The target is a Mov34/MPN/PAD-1 family protein from Rhodococcus.

Target sequence: MTSRRRTVKRAQQVTITQAALASAEKAAWAALPFETGGILIGWRHEATVHIVDTLEVADGRAESHTYRRIHSAAQKHLDAYLAEHDDPHLGYIGEWHTHPRPQSPSPLDLASLRSVAQQLTSPIALLVVAVDPDRSGTTAHVRIGGRARFNRVTVTAASLDVLP

Starting nanobody, numbered sequentially along the chain: QVQLQESGGGLVQAGGSLRLSCAASGSISKFNVVGWYRQAPGKLRELVAAIRSGDRIYYADSVKGRFTISRDNAKNTVYLQMNSLKAEDTAVYYCNARVSSVGGPDDYWGQGTQVTVSS

Predicted structure:
């Protein structure tokens, strides 16, 4: 029985509209010192995930370093959004939240993404918008949860391409 | 698990018509979107026509007025009536059904059926 080298890995590509990114950044600043978050709306095309909108979903509690999604509230926001938009490509493609400090996704964030990816056959994105209040700036981090060779779930970093 | 099987493809003369069928192994009323994509050699897969919840229908600009999508929920079948076919409609046509739920199951695809339009 021979363990084979994996097929060539390709970085997953993620695009985001300028408007969606700006909306998430605005929410990140408005939530300080707490976190906020919600769901990502967009579509998938081959190996690319396209983020078109970031919907904020309140969890009923605000904490300075964590965000917890309430599934039923998130689903109501998704249903309302899709009812108001005619583009049939649009759907749930992931989740987003903010960090009130310049920190990348935590181990808990990655574990949560992996758990969601285990339930899907298509890639799922995590967008984390980290605020740096001292430098008046933000950094966007993107991770993709998806299935790799032998149907294993992996979480990998992805580049974020901002589109007009 | 829902399986999708396309049928009705083939060779047709330009200006002709074909009707594609997509039979599902389970209820199609559960899906937020059911529809048809196509992919020509060397091209990206593109959405051709779709039916959303609430029976809202989408057509790509390139097929409006020529193609008609419909469904029969009792037979769990989606149809694509293709009229006034052009050479540029030559492609593999795929049936697709999607559930847009938070953290839930997402996409089902058929294996595709070839449509070839000769001049």
């Amino acid at each position: 029985m021979t363990s084979r080298r994996r097929t060539v890995k390709r970085a997953q590509q993620v695009t985001i509209t300028q408007a969606a990114l700006a909306s998430a950044e605005k929410a990140a600043w408005a939530a300080l010192p707490f976190e906020t978050g919600g769901i990502l709306i967009g579509w998938r095309h081959e190996a690319t995930v396209h983020i078109v909108d970031t919907l904020e979903v309140a969890d009923g509690r605000a904490e300075s370093h964590t965000y917890r999604r309430i599934h039923s509230a998130a689903q109501k926001h998704l249903d309302a959004y899709l009812a108001e938009h005619d583009d049939p490509h649009l759907g749930y493609i992931g989740e987003w939240h903010t960090h009130p400090r310049p920190q990348s996704p935590s181990p808990l964030d990655l574990a949560s993404l992996r758990s969601v990816a285990q339930q899907l056959t298509s890639p799922i994105a995590l967008l984390v918008v980290a605020v740096d209040p001292d430098r008046s700036g933000t950094t966007a981090h993107v991770r993709i949860g998806g299935r790799a060779r032998f149907n294993r779930v992996t979480v990998t970093a992805a580049s974020l391409d901002v589109l007009p | 698990q829902v399986q999708l099987q396309e049928s009705g493809g083939g060779l047709v003369q330009a200006g002709g018509s074909l009707r594609l069928s997509c039979a599902a192994s389970g209820s199609i009323s559960k899906f937020n979107v059911v529809g048809w994509y196509r992919q020509a050699p060397g091209k990206l897969r593109e959405l051709v026509a779709a039916i959303r919840s609430g029976d809202r229908i989408y057509y790509a600009d390139s097929v409006k007025g020529r193609f008609t999508i419909s469904r029969d929920n009792a037979k769990n079948t989606v149809y694509l009536q293709m009229n006034s076919l052009k050479a540029e409609d030559t492609a593999v046509y795929y049936c697709n059904a999607r559930v847009s739920s938070v953290g839930g199951p997402d996409d089902y695809w058929g294996q595709g059926t070839q449509v070839t339009v000769s001049s």

None of these binders has been made or assayed; their structures and binding effects are all predictions.

## Position 106

Q: The binder's Asp106 rests against target Leu120 and hydrogen-bonds to Thr121. What happens with histidine in place of Asp106?

A: Computed binding hardly moves, so the starting design remains the parent, the design on which the next variant is built. Histidine keeps the Leu120 contact without the hydrogen bond, which suggests that bond is dispensable.

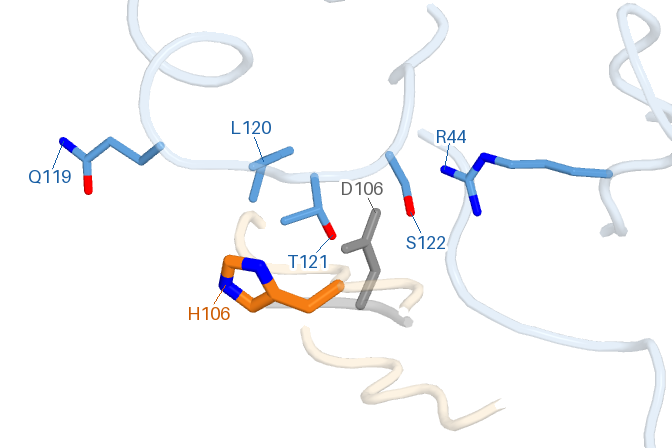
Histidine (orange) in place of Asp106 (gray), with target Leu120 and Thr121 in blue. Only one of the repeated predictions is pictured each time, with dashes for its possible hydrogen bonds; the discussion ignores those that don't recur across predictions.

## Positions 98 and 103

Q: Arg98 hydrogen-bonds to the target backbone at Pro88 and His89 and lies against His89, while Gly103 grazes target Tyr92, Val116, Gln119 and Leu120. What about leucine in place of Arg98 with asparagine in place of Gly103?

A: This variant is a far poorer predicted binder, and no reliable bound arrangement emerges. Lost hydrogen bonds or crowding at 103 could each be responsible.

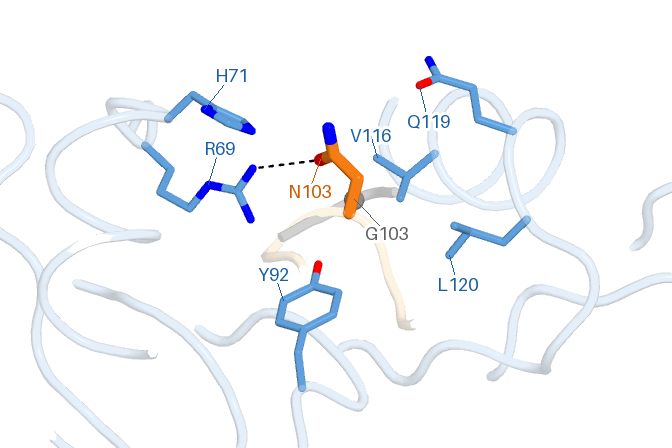
Asparagine in place of Gly103, with target Tyr92, Val116 and Leu120.

## Position 101

Q: Ser101 only brushes target Gln75, Leu78 and Tyr92. How does asparagine in place of Ser101 fare?

A: It is predicted to be harmless but brings no gain, so the parent stays. Asparagine meets the same residues just as lightly.

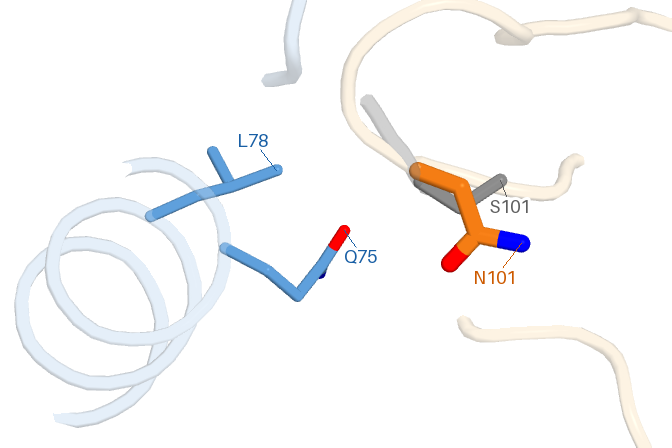
Asparagine in place of Ser101, with target Gln75 and Leu78.

## Position 56

Q: Arg56 forms a salt bridge with target Asp86 and hydrogen-bonds to the backbone of Leu82 and Ala83. What follows from valine in place of Arg56?

A: Computed binding goes down sharply, and the binder can no longer be placed with confidence. Arginine probably suits the carbonyls at this helix end and the nearby acid, whereas short, nonpolar valine can bond with neither.

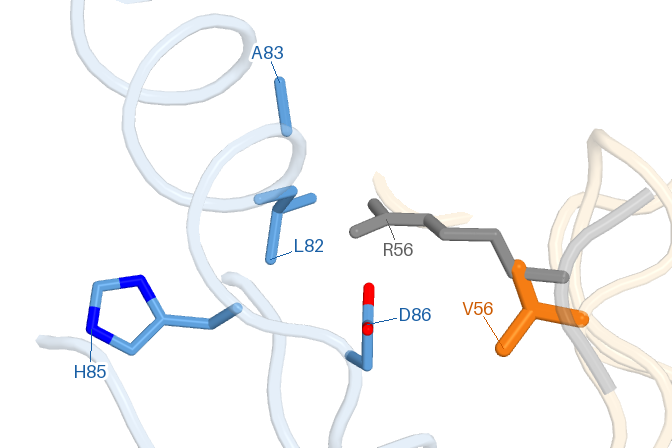
Valine in place of Arg56, with target Leu82, Ala83 and Asp86.

## Position 106 again

Q: The parent's Asp106 still meets target Leu120 and Thr121. What does alanine in place of Asp106 do?

A: The replacement is predicted to be tolerated, without displacing the parent. Alanine makes no lasting target contact, again suggesting that the aspartate contributes little.

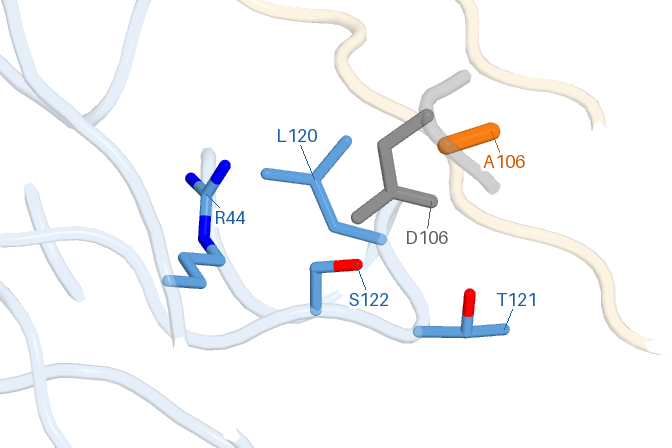
Alanine in place of Asp106, with target Leu120 and Thr121.

## Positions 101 and 104

Q: Ser101 skims target Gln75, Leu78 and Tyr92, and Gly104 skims target Leu120. What of arginine in place of Ser101 with alanine in place of Gly104?

A: The modelled interface improves, and this variant becomes the parent. The contacts do not explain why: both new residues touch only lightly, and binder Val102 loses a backbone hydrogen bond to target His71. Neither replacement can be credited alone.

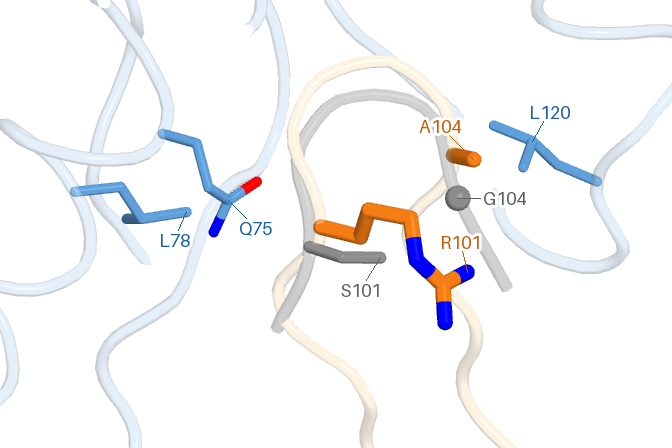
Arginine in place of Ser101 and alanine in place of Gly104, with target Gln75, Leu78 and Leu120.

## Positions 58 and 98

Q: Tyr58 lies against target Pro88, and Arg98 now hydrogen-bonds to the target backbone at Pro88 and Leu90. How do phenylalanine in place of Tyr58 and methionine in place of Arg98 fare together?

A: They give a poorer predicted binder. Phenylalanine keeps the Pro88 contact, but methionine only grazes the loop. The lost hydrogen bonds are a plausible cause, though the missing tyrosine hydroxyl could contribute.

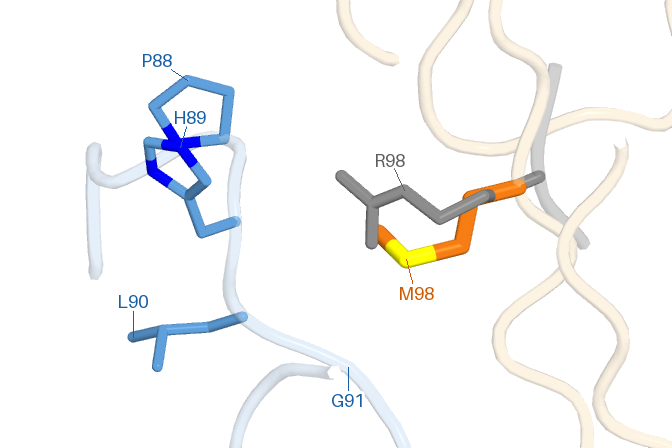
Methionine in place of Arg98, with target Pro88, His89 and Leu90.

## Positions 52 and 107

Q: Arg52 leans on target Asp86 and Pro88, salt-bridges to Asp86 and hydrogen-bonds to the backbone of His85 and Asp86. Asp107 brushes target Thr121 and Ser122. What happens with asparagine in place of Arg52 and histidine in place of Asp107?

A: The pair is predicted to be very damaging. With no trustworthy model of the complex, contacts cannot show which replacement is responsible.

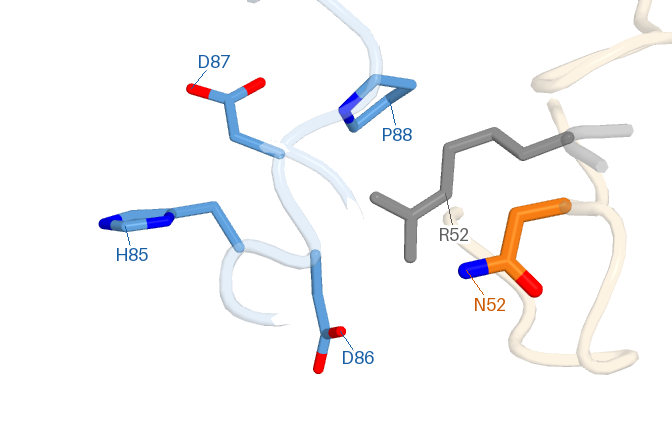
Asparagine in place of Arg52, with target His85, Asp86 and Pro88.

## Position 58

Q: Tyr58 sits against target Pro88. What does leucine in place of Tyr58 do?

A: The modelled interface deteriorates badly. Leucine still reaches Pro88, but binder Leu47 loses that proline and binder Leu44 loses target His45, while hydrogen bonds shift in CDR3. Aromatic rings often stack well on proline, so a flat side chain may help seat the binder.

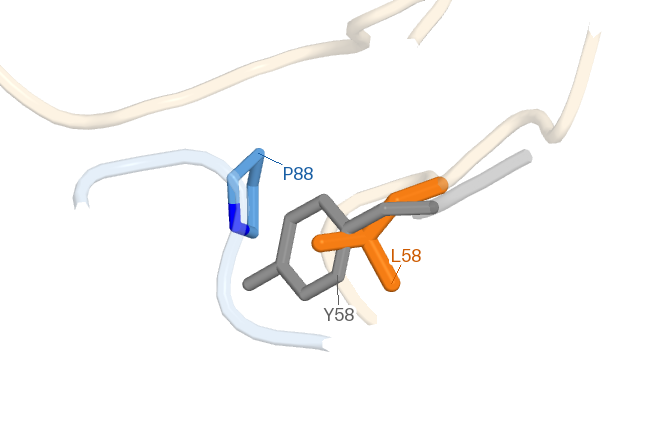
Leucine in place of Tyr58, with target Pro88.

## Position 107

Q: Asp107 has only glancing contact with target Thr121 and Ser122. What about lysine in place of Asp107?

A: Computed binding goes down steeply. Lysine grazes the same residues and also target Arg44. Giving up a negative charge near that arginine may be costly, though such faint contacts leave the cause uncertain.

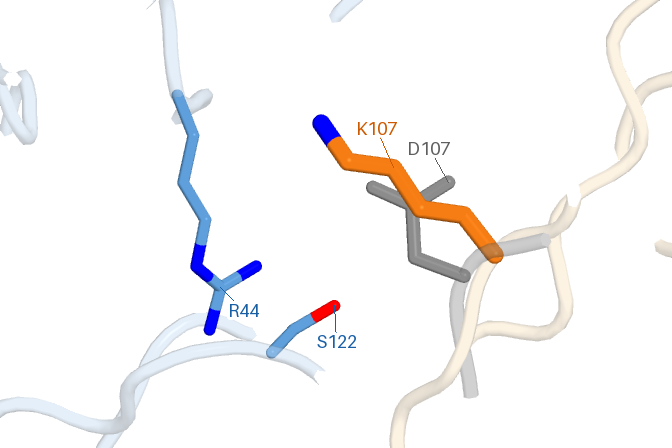
Lysine in place of Asp107, with target Arg44 and Ser122.

## Positions 52 and 103

Q: Arg52 engages target His85, Asp86 and Pro88, and the backbone of Gly103 now hydrogen-bonds to target Tyr92. What comes of leucine in place of Arg52 with alanine in place of Gly103?

A: The combination is predicted to be harmful. Leucine rests on Asp86 and Pro88 without arginine's polar bonds, and alanine keeps the bond to Tyr92. The cost might lie in leucine's branched shape or in losing glycine's flexibility.

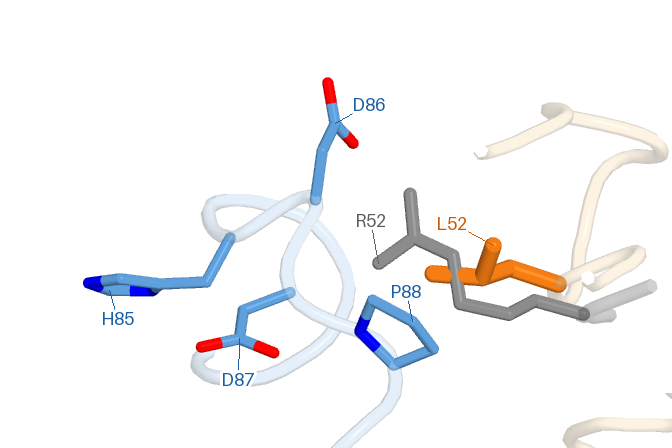
Leucine in place of Arg52, with target Asp86 and Pro88.

## Position 52

Q: Arg52 still has its salt bridge to target Asp86, its bonds to the loop backbone and its contact with Pro88. How does methionine in place of Arg52 fare?

A: This variant is a better predicted binder and becomes the parent. Methionine gives up the polar bonds but lies against Asp86 and Pro88, and binder Val33 and Ala50 now meet Pro88 too. A flexible, unbranched, nonpolar chain may let the binder close more snugly around the proline.

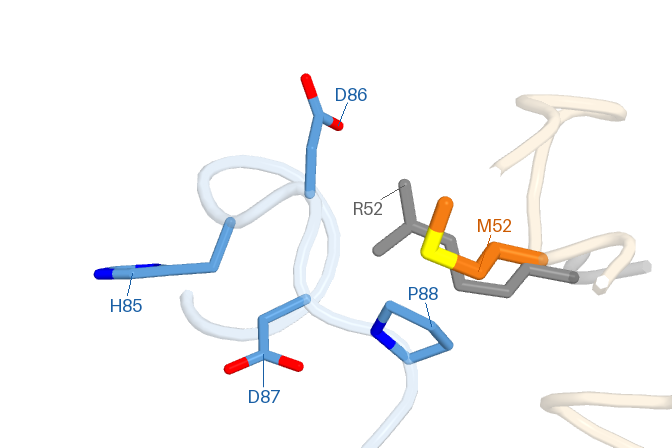
Methionine in place of Arg52, with target Asp86 and Pro88.

## Positions 33 and 98

Q: Val33 touches target Pro88, while Arg98 hydrogen-bonds to that proline's backbone and rests on target His89. What of leucine in place of Val33 with lysine in place of Arg98?

A: Computed binding goes down. Leucine contacts Pro88, but binder Ala50 no longer does, and lysine finds no stable partner on the target. Positive charge alone may be insufficient at 98, or leucine may crowd the proline.

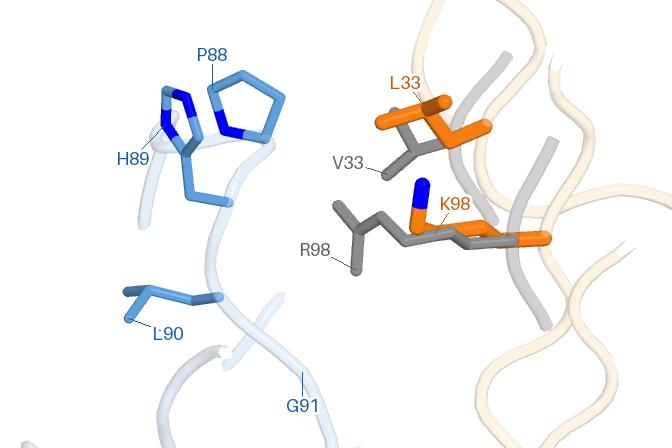
Lysine in place of Arg98 and leucine in place of Val33, with target Pro88 and His89.

## Positions 98 and 107

Q: Arg98 holds target Pro88 and His89, and Asp107 just reaches target Ser122. What follows from glycine in place of Arg98 and asparagine in place of Asp107?

A: The result is a much poorer predicted binder. Neither new residue keeps a consistent target contact. Both arginine's backbone bond and aspartate's charge are gone, and either loss could matter.

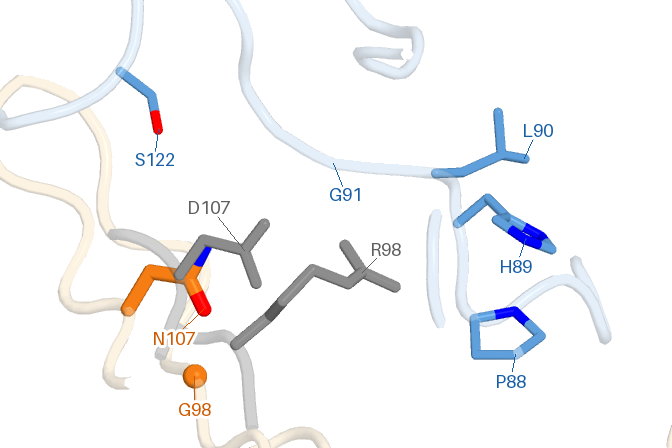
Glycine in place of Arg98 and asparagine in place of Asp107, with target Pro88, His89 and Ser122.

## Back to position 106

Q: In this parent, Asp106 touches and hydrogen-bonds to target Thr121. What does glutamine in place of Asp106 do?

A: It is predicted to be advantageous and is carried into the parent. Glutamine has no persistent target contact, so the contacts leave the gain unexplained.

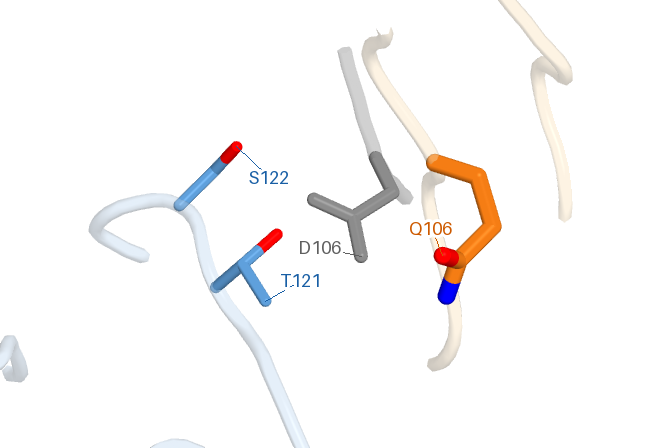
Glutamine in place of Asp106, with target Thr121 and Ser122.

## Position 33

Q: Val33 now only skims target Pro88. What happens with proline in place of Val33?

A: Computed binding stays about level, and the parent is kept. Proline makes fuller contact with Pro88, apparently with little net benefit.

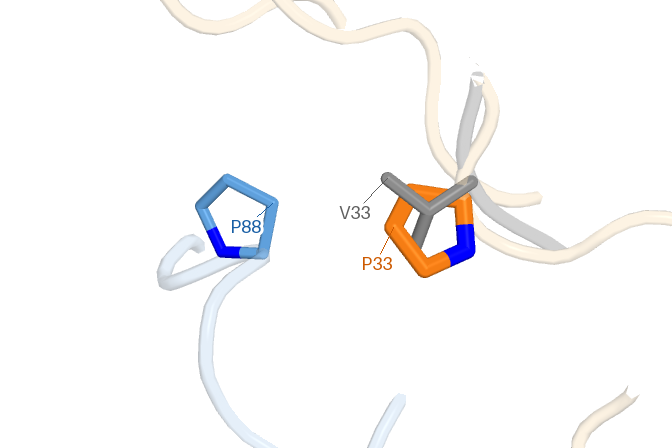
Proline in place of Val33, with target Pro88.

## What the predictions favor

The best design carries methionine in place of Arg52, arginine in place of Ser101, alanine in place of Gly104 and glutamine in place of Asp106. It is a far better predicted binder than the start, with a confidently modelled interface.

Final sequence: QVQLQESGGGLVQAGGSLRLSCAASGSISKFNVVGWYRQAPGKLRELVAAIMSGDRIYYADSVKGRFTISRDNAKNTVYLQMNSLKAEDTAVYYCNARVSRVGAPQDYWGQGTQVTVSS

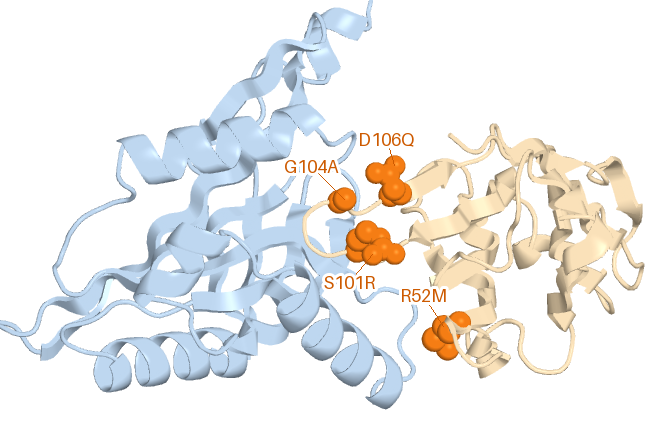
The final complex, with the target pale blue, the binder pale orange and side chains that differ from the start as orange spheres.

The predictions favor a largely nonpolar cradle around target Pro88, formed by binder Leu47, Ala50, Met52 and an aromatic Tyr58. Beside it they favor arginine at 56, bonding to target Asp86 and nearby backbone. Arginine also seems preferred at 98, reaching the Pro88 backbone, although it is only ever replaced alongside another residue.

In the binder's CDR3, hydrophobic Val102 nestles among target Ile39, His71, Ala74, Gln75, Leu78 and Tyr92, and binder Pro105 rests on target Tyr92 and Leu120; neither position is varied. The backbones of binder Ser100, Val102 and Gly103 add hydrogen bonds. Arg101 and Ala104 are favored as a pair, and position 106 is permissive, with glutamine favored over aspartate.

The predictions argue against valine at 56, leucine at 58, lysine at 107 and, less certainly, giving up Arg98.